# Fitting a nanobody to a BrnT family toxin

A phenylalanine projects from a strand of the target, a BrnT family toxin from Eggerthellaceae, into the site covered by the starting nanobody. A loop carrying arginine and tyrosine leads into that strand, and a helix lies nearby.

Target sequence: MRFEYDQAKSKANLEKHGIDFEEGQRLWGDRNYIQFLVRCRGEERHGILARYGGAVWLAVITYRGSRTRIISIRKATAKEVSIYDKANNR

Starting nanobody: QVQLVESGGGLVQAGGSLRLSCAASGSSSIAVAMGWYRQAPGKQRELVATIGQYGETLYADSVKGRFTISRDNAKNTVYLQMNSLKPEDTAVYYCRHLFVYGLNPREYWGQGTQVTVSS

Predicted complex (target, then binder):
Amino acid sequence: MRFEYDQAKSKANLEKHGIDFEEGQRLWGDRNYIQFLVRCRGEERHGILARYGGAVWLAVITYRGSRTRIISIRKATAKEVSIYDKANNR
Amino acid sequence: QVQLVESGGGLVQAGGSLRLSCAASGSSSIAVAMGWYRQAPGKQRELVATIGQYGETLYADSVKGRFTISRDNAKNTVYLQMNSLKPEDTAVYYCRHLFVYGLNPREYWGQGTQVTVSS
Repeated sequence: MRFEYDQAKSKANLEKHGIDFEEGQRLWGDRNYIQFLVRCRGEERHGILARYGGAVWLAVITYRGSRTRIISIRKATAKEVSIYDKANNR
Repeated sequence: QVQLVESGGGLVQAGGSLRLSCAASGSSSIAVAMGWYRQAPGKQRELVATIGQYGETLYADSVKGRFTISRDNAKNTVYLQMNSLKPEDTAVYYCRHLFVYGLNPREYWGQGTQVTVSS
């Protein structure tokens, strides 16, 4: 999988949420990650819920050709952790 | 309006095999998880097997090595191949599909299909 992102946004994400978009690529290493549509109007955006470093994270992405563009990453809320757990029967 | 349609249950001799199917209609999205659960008379519903969006599986210990879950994303369908059936596998089997729409989880269940294993 090939990733792209805006360097300034990655740096801001690190300052705000404790993870930059380079480290955030490790979310795709969770064999149980789920992907779902979060915005269908205009350029489609997808949500990724994945476990990394003892926490569940939500990434927002879009696809551009064969590249995956990372838009934002933050820790999942309790509700979002519940979605991840339900999908993985935990 | 998602609807789940189950098939494949019935009566079978111990040691026999059955294949359950459960198709979802009425959704343009693919379920993020699918699974099979069962409920014997007087018992609580229990997990049998689940399969995730990318094919990762989980089985109850009681069915490992005998049952195989699979999914067909093009048909939005989950299958359960049940081999080496035992009388204790007798139950109503329910399929489950989990969808997520804009961070809203929606869980759908089938009506149940009876599996009866005679000794």

All structures and binding effects described here are computed, not measured.

The binder's CDR3 meets that phenylalanine, target Phe36, through Val100 and Leu103, and reaches the helix through Arg96, Leu98 and Pro105. In CDR2, Gln53 hydrogen-bonds to the strand's backbone while Tyr54 rests on the loop. Each mutant is compared with its parent, the best design up to that point.

## Around target Phe36 and the helix

It seems from the prediction that changing binder valine 100 to phenylalanine is highly unfavorable to binding. The valine sits against target Phe36 and Ile83, whereas the mutant cannot be placed reliably on the target. A rigid ring may be too bulky for the space between strand and helix.

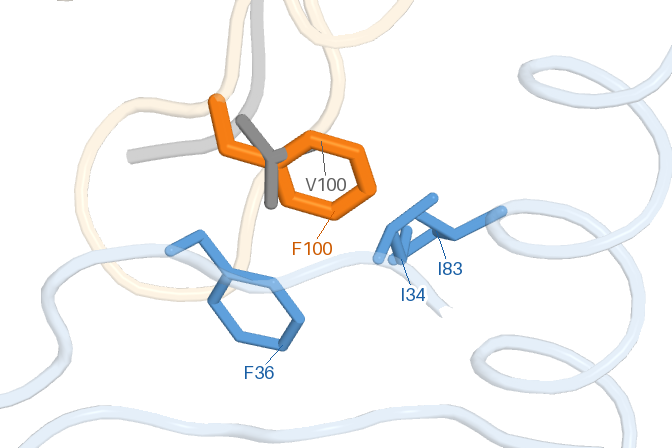
Valine 100 to phenylalanine, overlaid near target Ile34, Phe36 and Ile83, with the old side chain gray, the new one orange and target residues blue. These views use one predicted model apiece and draw its polar contacts as dashes; a bond that most other predictions lack is treated as absent in the text.

For valine 32 to serine, in CDR1, the model reports severely impaired binding. The valine only grazes target Gln35 and Ala87, yet with serine the binder shifts. Its Ala33 leaves target Ala87, and its Gln53 and Arg96 lose their hydrogen bonds to the target backbone. The valine may therefore help position the binding loops.

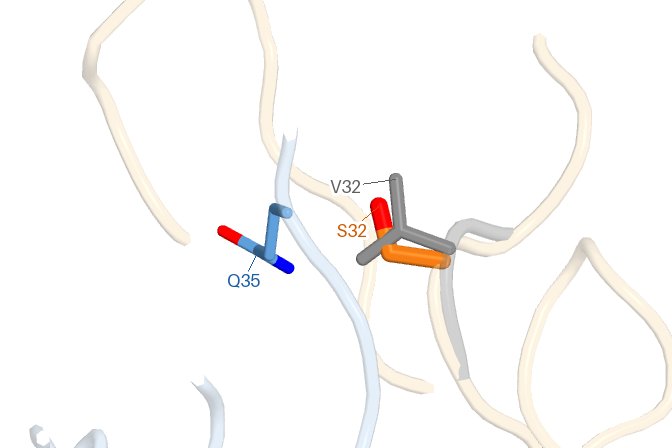
Valine 32 to serine, superimposed beside target Gln35.

With threonine 50 to alanine, glutamine 53 to glycine, valine 100 to asparagine and leucine 103 to arginine in place, predicted binding is much weaker than the parent's. The original residues touch target Asn89, the Gln35 backbone and the hydrophobic patch around Phe36. No dependable complex emerges for the mutant. Polar groups probably suit that patch poorly, but no single change can be blamed.

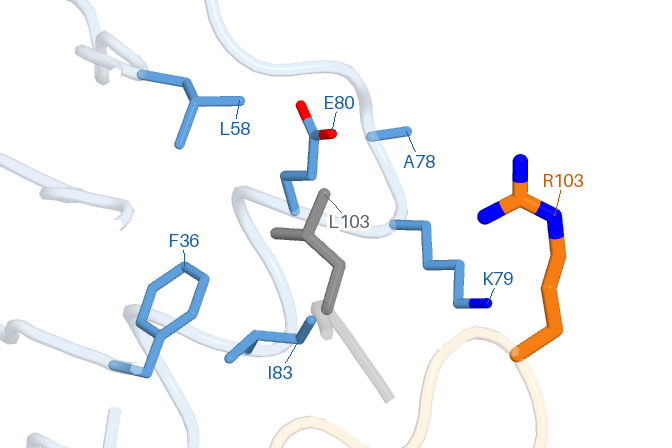
Leucine 103 to arginine, overlaid near target Phe36, Leu58, Glu80 and Ile83.

Next comes valine 100 to tryptophan, and the result is a far looser binder in the model. Valine's fit against target Phe36 and Ile83 gives way to an uncertain placement. As with phenylalanine, a large ring seems hard to accommodate here.

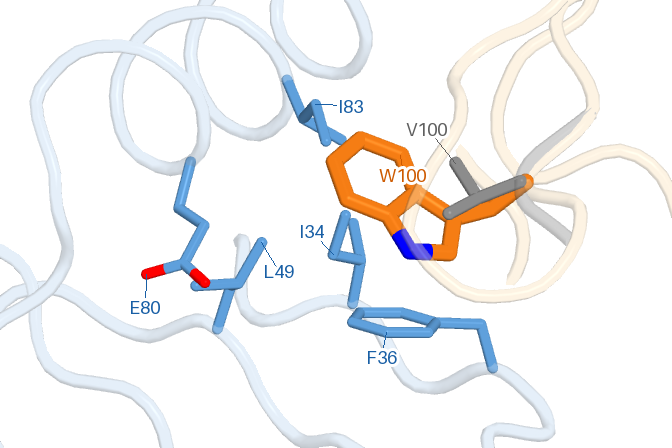
Valine 100 to tryptophan, overlaid among target Ile34, Phe36 and Ile83.

## The target's Arg31 loop and the adjoining strand

Put simply, tyrosine 54 to arginine pushes predicted binding upward. The tyrosine lies against target Tyr33, and the arginine keeps that contact while also reaching target Arg31. Despite their like charges, arginines can pack together through their long chains and flat tips. Binder Glu56 now also meets target Arg31, and binder Val32 settles against target Ile34 and Ala87, so the benefit may be spread across the interface. This mutant becomes the parent.

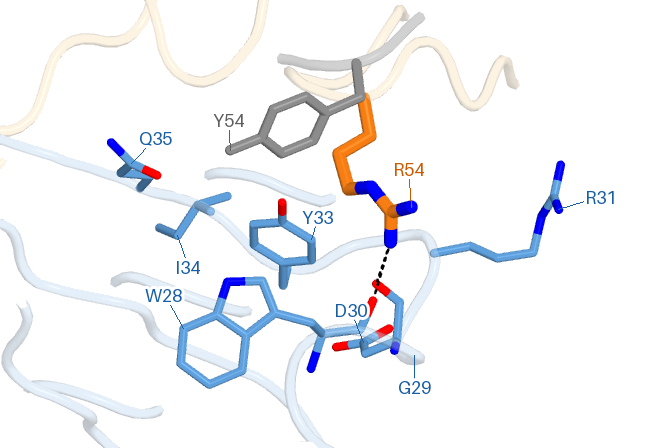
Tyrosine 54 to arginine beside target Arg31 and Tyr33.

Against this target, the mutant combining glutamine 53 to glutamate, arginine 54 to phenylalanine, glutamate 56 to aspartate and leucine 103 to glycine is a worse predicted binder than the parent. It docks differently, giving up the hydrogen bond to target Gln35, the salt bridge from binder Glu56 to target Arg31, and leucine's contact with target Phe36. A new bond from Asp56 to the backbone of target Leu37 apparently does not compensate.

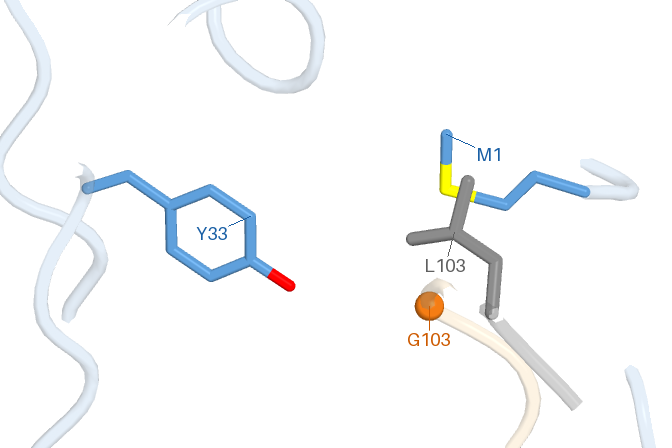
Leucine 103 to glycine, superimposed near target Met1 and Tyr33.

Together, alanine 33 to threonine, arginine 54 to lysine, leucine 98 to valine and leucine 103 to tryptophan appear very unfavorable to computed binding. In the parent these positions touch the target's helix, loop and strand. The mutant has no trustworthy bound arrangement, so its contacts cannot tell us which change matters.

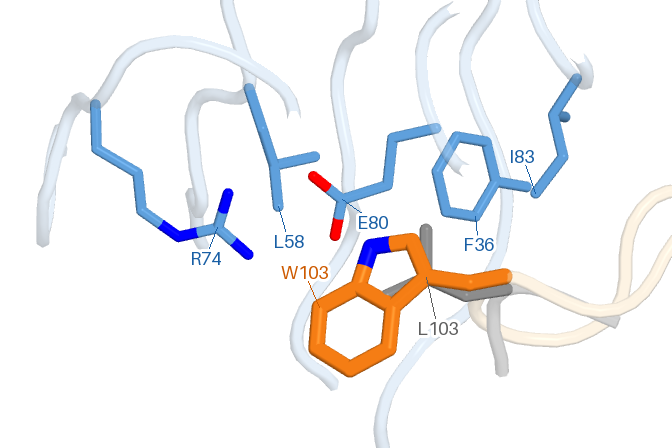
Leucine 103 to tryptophan, overlaid near target Phe36, Leu58 and Glu80.

The model's verdict on glutamine 53 to histidine is sharply impaired binding. Histidine lies against target Tyr33, Ile34 and Gln35 but lacks glutamine's hydrogen bond to the Gln35 backbone. Binder Val32 also slips off target Ala87. The likely lesson is that broader contact does not replace a well-aimed hydrogen bond to a strand.

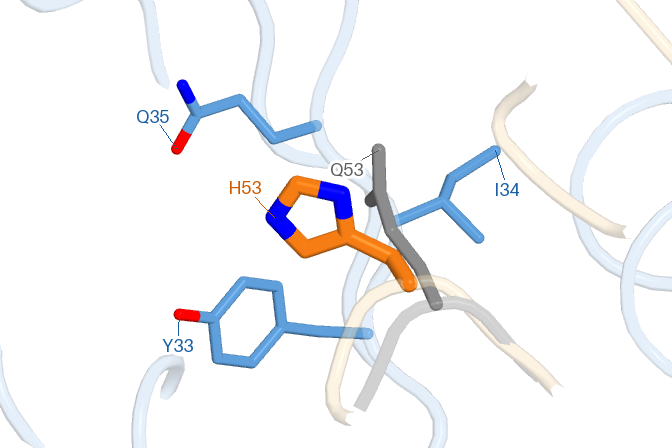
Glutamine 53 to histidine beside target Tyr33, Ile34 and Gln35.

With arginine 54 to phenylalanine, leucine 98 to isoleucine, tyrosine 101 to arginine and glycine 102 to arginine, binding is expected to be weaker than the parent's. The nanobody sits differently, with Phe54 on target Phe36 and Ile98 on target Tyr63. The main-chain hydrogen bond between binder Gly102 and target Leu37 disappears. Glycine may permit the backbone shape needed for that bond, although this mutant does not isolate its role.

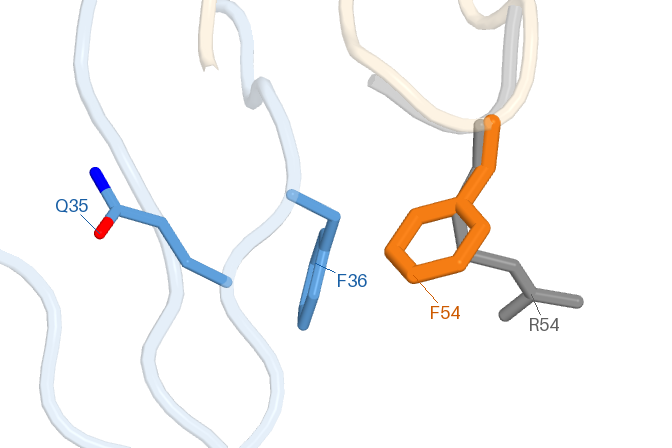
Arginine 54 to phenylalanine, superimposed near target Gln35 and Phe36.

## Along the backbone of helix, loop and strand

In short, leucine 98 to tyrosine raises predicted binding. Tyrosine preserves leucine's contacts with target Lys86 and Ala87 and adds a hydrogen bond to the backbone of target Ile83. A ring tipped with a hydroxyl plausibly suits a helix surface offering both packing and a polar partner. Elsewhere, binder Arg54 gains hydrogen bonds to the backbone of target Arg31 and Tyr33, while binder Val32 and Glu56 lose some packing. Tyr98 joins Arg54 in the parent.

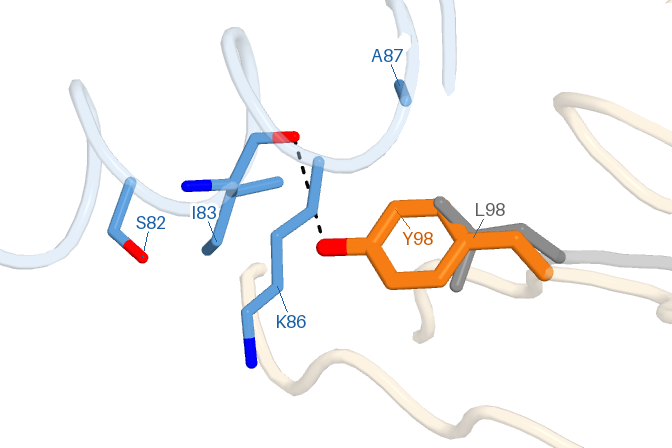
Leucine 98 to tyrosine against target Ile83, Lys86 and Ala87.

The mutant returning arginine 54 to tyrosine is modelled as a worse binder than this parent. Contact with target Tyr33 survives, but the hydrogen bonds to the loop's backbone vanish. Arginine is thus preferred in both backgrounds, probably for its reach and its ability to donate hydrogen bonds.

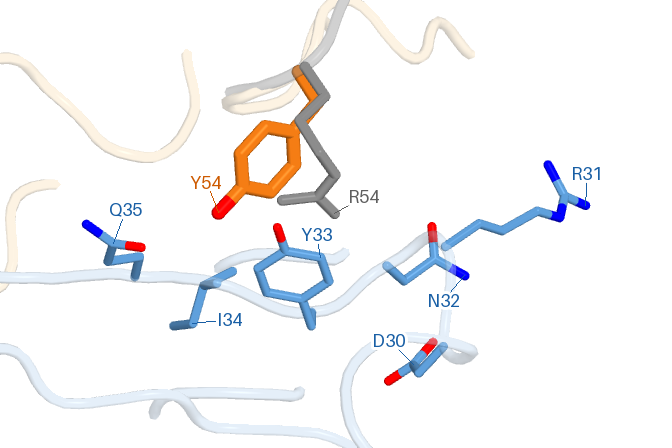
Arginine 54 to tyrosine near target Arg31, Asn32 and Tyr33.

It seems that glutamine 53 to isoleucine, arginine 54 to tyrosine, tyrosine 98 to leucine and glycine 102 to serine are jointly very unfavorable to predicted binding. Each original residue hydrogen-bonds to the target's backbone, and the mutant yields no convincing complex. Disturbing these anchors together is a plausible cause.

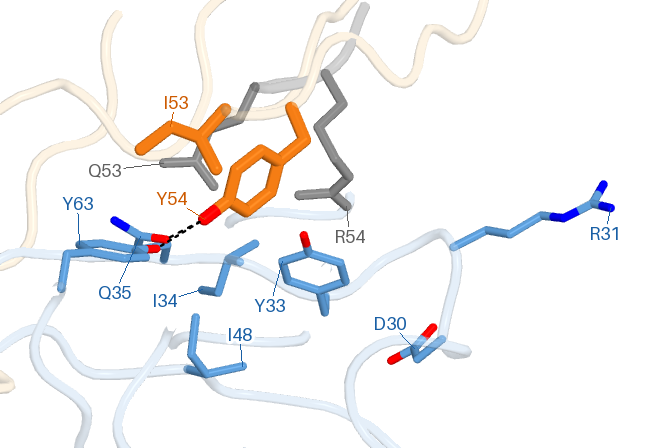
Arginine 54 to tyrosine and glutamine 53 to isoleucine near target Arg31, Tyr33 and Gln35.

For arginine 54 to tyrosine, glutamate 56 to isoleucine, tyrosine 101 to phenylalanine and leucine 103 to phenylalanine, the calculation gives impaired binding. Binder Ile56 rests on target Arg31, and position 101 still only brushes target Leu37. Binder Phe103 keeps leucine's contacts with target Phe36 and Glu80, adds Val38 and Leu58, and bonds through its backbone to target Lys79. However, Arg54's hydrogen bonds are gone. That change is harmful alone, so it could be masking a useful one.

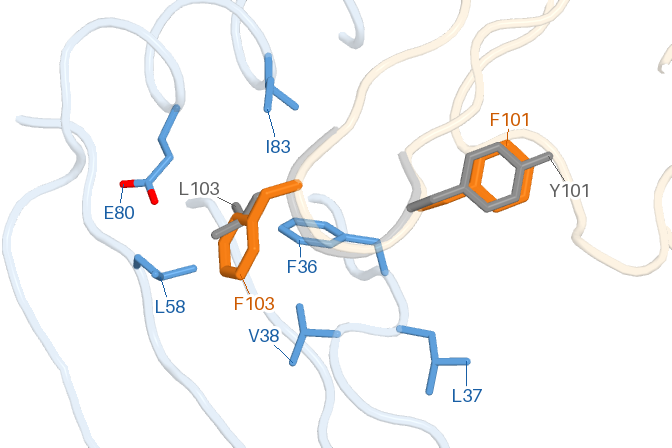
Leucine 103 to phenylalanine and tyrosine 101 to phenylalanine near target Phe36, Leu37, Val38 and Leu58.

With serine 28 to threonine, isoleucine 30 to arginine, glutamine 53 to serine and arginine 54 to tyrosine, computed binding is far weaker than the parent's. CDR1 positions 28 and 30 make no lasting target contact before or after. Ser53 seems too short to bond to the backbone of target Gln35, and Tyr54 lacks arginine's bonds to the loop. These losses probably outweigh new contacts from binder Glu56 to target Arg31 and from binder Leu103 to target Lys79.

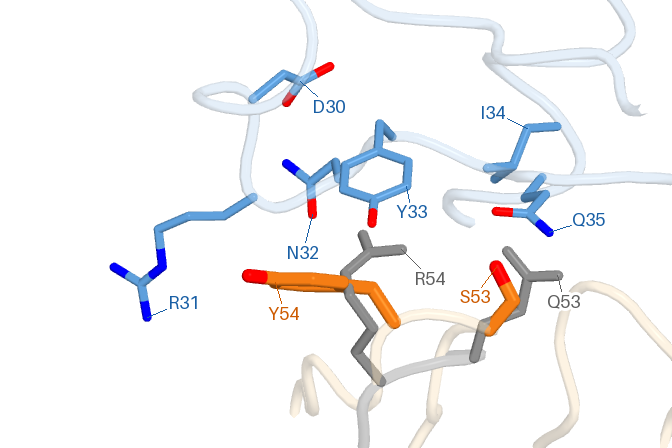
Arginine 54 to tyrosine and glutamine 53 to serine near target Arg31, Tyr33 and Gln35.

## The patch around target Phe36 and Ile83

Here the change is valine 100 to isoleucine, and it gives a looser predicted binder than the parent. Both side chains touch target Phe36 and Ile83, so the contacts do not explain the decline. Extra bulk on a side chain that branches near the backbone may fit awkwardly.

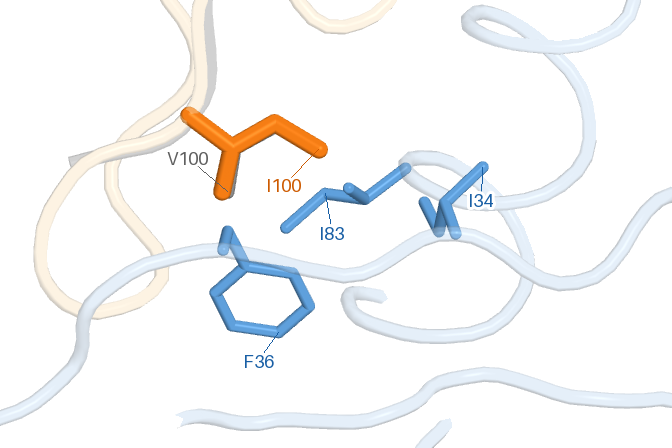
Valine 100 to isoleucine beside target Ile34, Phe36 and Ile83.

Taken together, alanine 33 to glycine, methionine 34 to serine, valine 100 to methionine and leucine 103 to phenylalanine push predicted binding upward. Binder Met100 retains contact with target Phe36 and Ile83, perhaps because an unbranched, flexible chain can adapt where rings and isoleucine cannot. Binder Phe103 leaves target Glu80 and spans target Phe36, Val38 and Leu58, a hydrophobic surface well suited to a ring.

In CDR1, Gly33 only skims target Ala87, and position 34 still makes no stable contact. Binder Val32 regains target Ala87, while binder Tyr98 loses its hydrogen bond. Binder Arg54 exchanges its bond to the backbone of target Arg31 for packing there and a further bond to target Tyr33. No change can be credited alone, and all four pass into the parent.

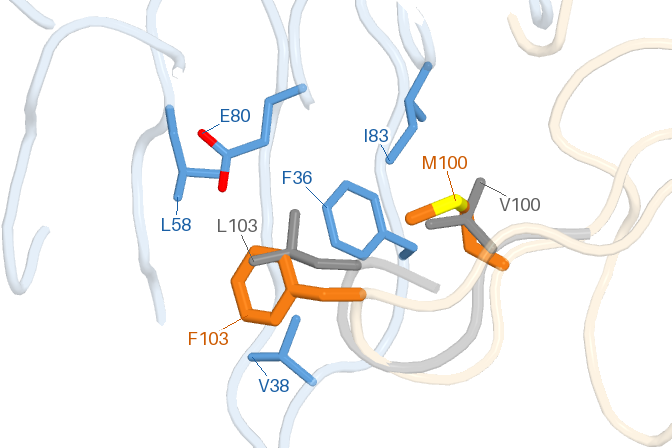
Leucine 103 to phenylalanine and valine 100 to methionine among target Phe36, Val38, Leu58 and Ile83.

The proline 105 to arginine mutant is predicted to be a much worse binder than the parent. Proline rests on target Ile83, and with arginine the nanobody finds no reliable position. The change may both loosen CDR3 and put a charge against a hydrophobic side chain.

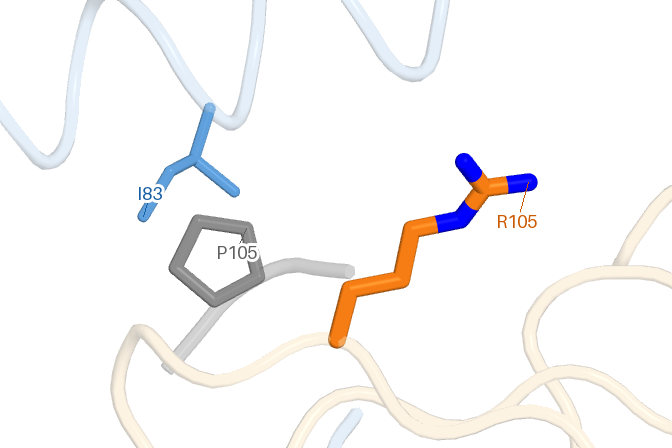
Proline 105 to arginine, overlaid beside target Ile83.

## The whole interface

The best design carries alanine 33 to glycine, methionine 34 to serine, tyrosine 54 to arginine, leucine 98 to tyrosine, valine 100 to methionine and leucine 103 to phenylalanine. Its interface is modelled with confidence, and its predicted binding is far better than the starting nanobody's.

Final sequence: QVQLVESGGGLVQAGGSLRLSCAASGSSSIAVGSGWYRQAPGKQRELVATIGQRGETLYADSVKGRFTISRDNAKNTVYLQMNSLKPEDTAVYYCRHYFMYGFNPREYWGQGTQVTVSS

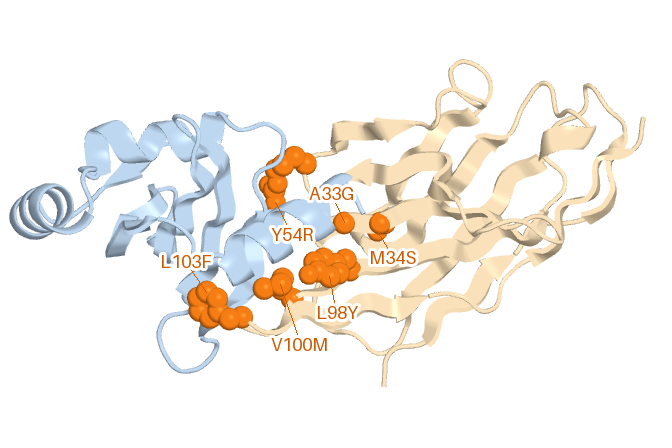
The final complex, with the target pale blue, the binder pale orange and side chains that differ from the start as orange spheres.

The predictions favor a binder that covers target Phe36, Val38, Leu58 and Ile83 with hydrophobic side chains of the appropriate shape. Flexible Met100 and aromatic Phe103 do so, although their support comes only from a combined mutant, and Pro105 completes the cover. On the target's helix, the favored arrangement has binder Tyr98 lying across the surface, Val32 beside target Ala87, and Arg96 bonding to the backbone of target Lys86.

Along the strand and loop, the predictions favor partners for the target's backbone: binder Gln53 for target Gln35, Gly102 for target Leu37, and Arg54 for target Tyr33. Binder Glu56 supplies a countercharge to target Arg31. They argue against aromatic rings or isoleucine at binder position 100, serine at 32, histidine at 53, tyrosine at 54 and arginine at 105.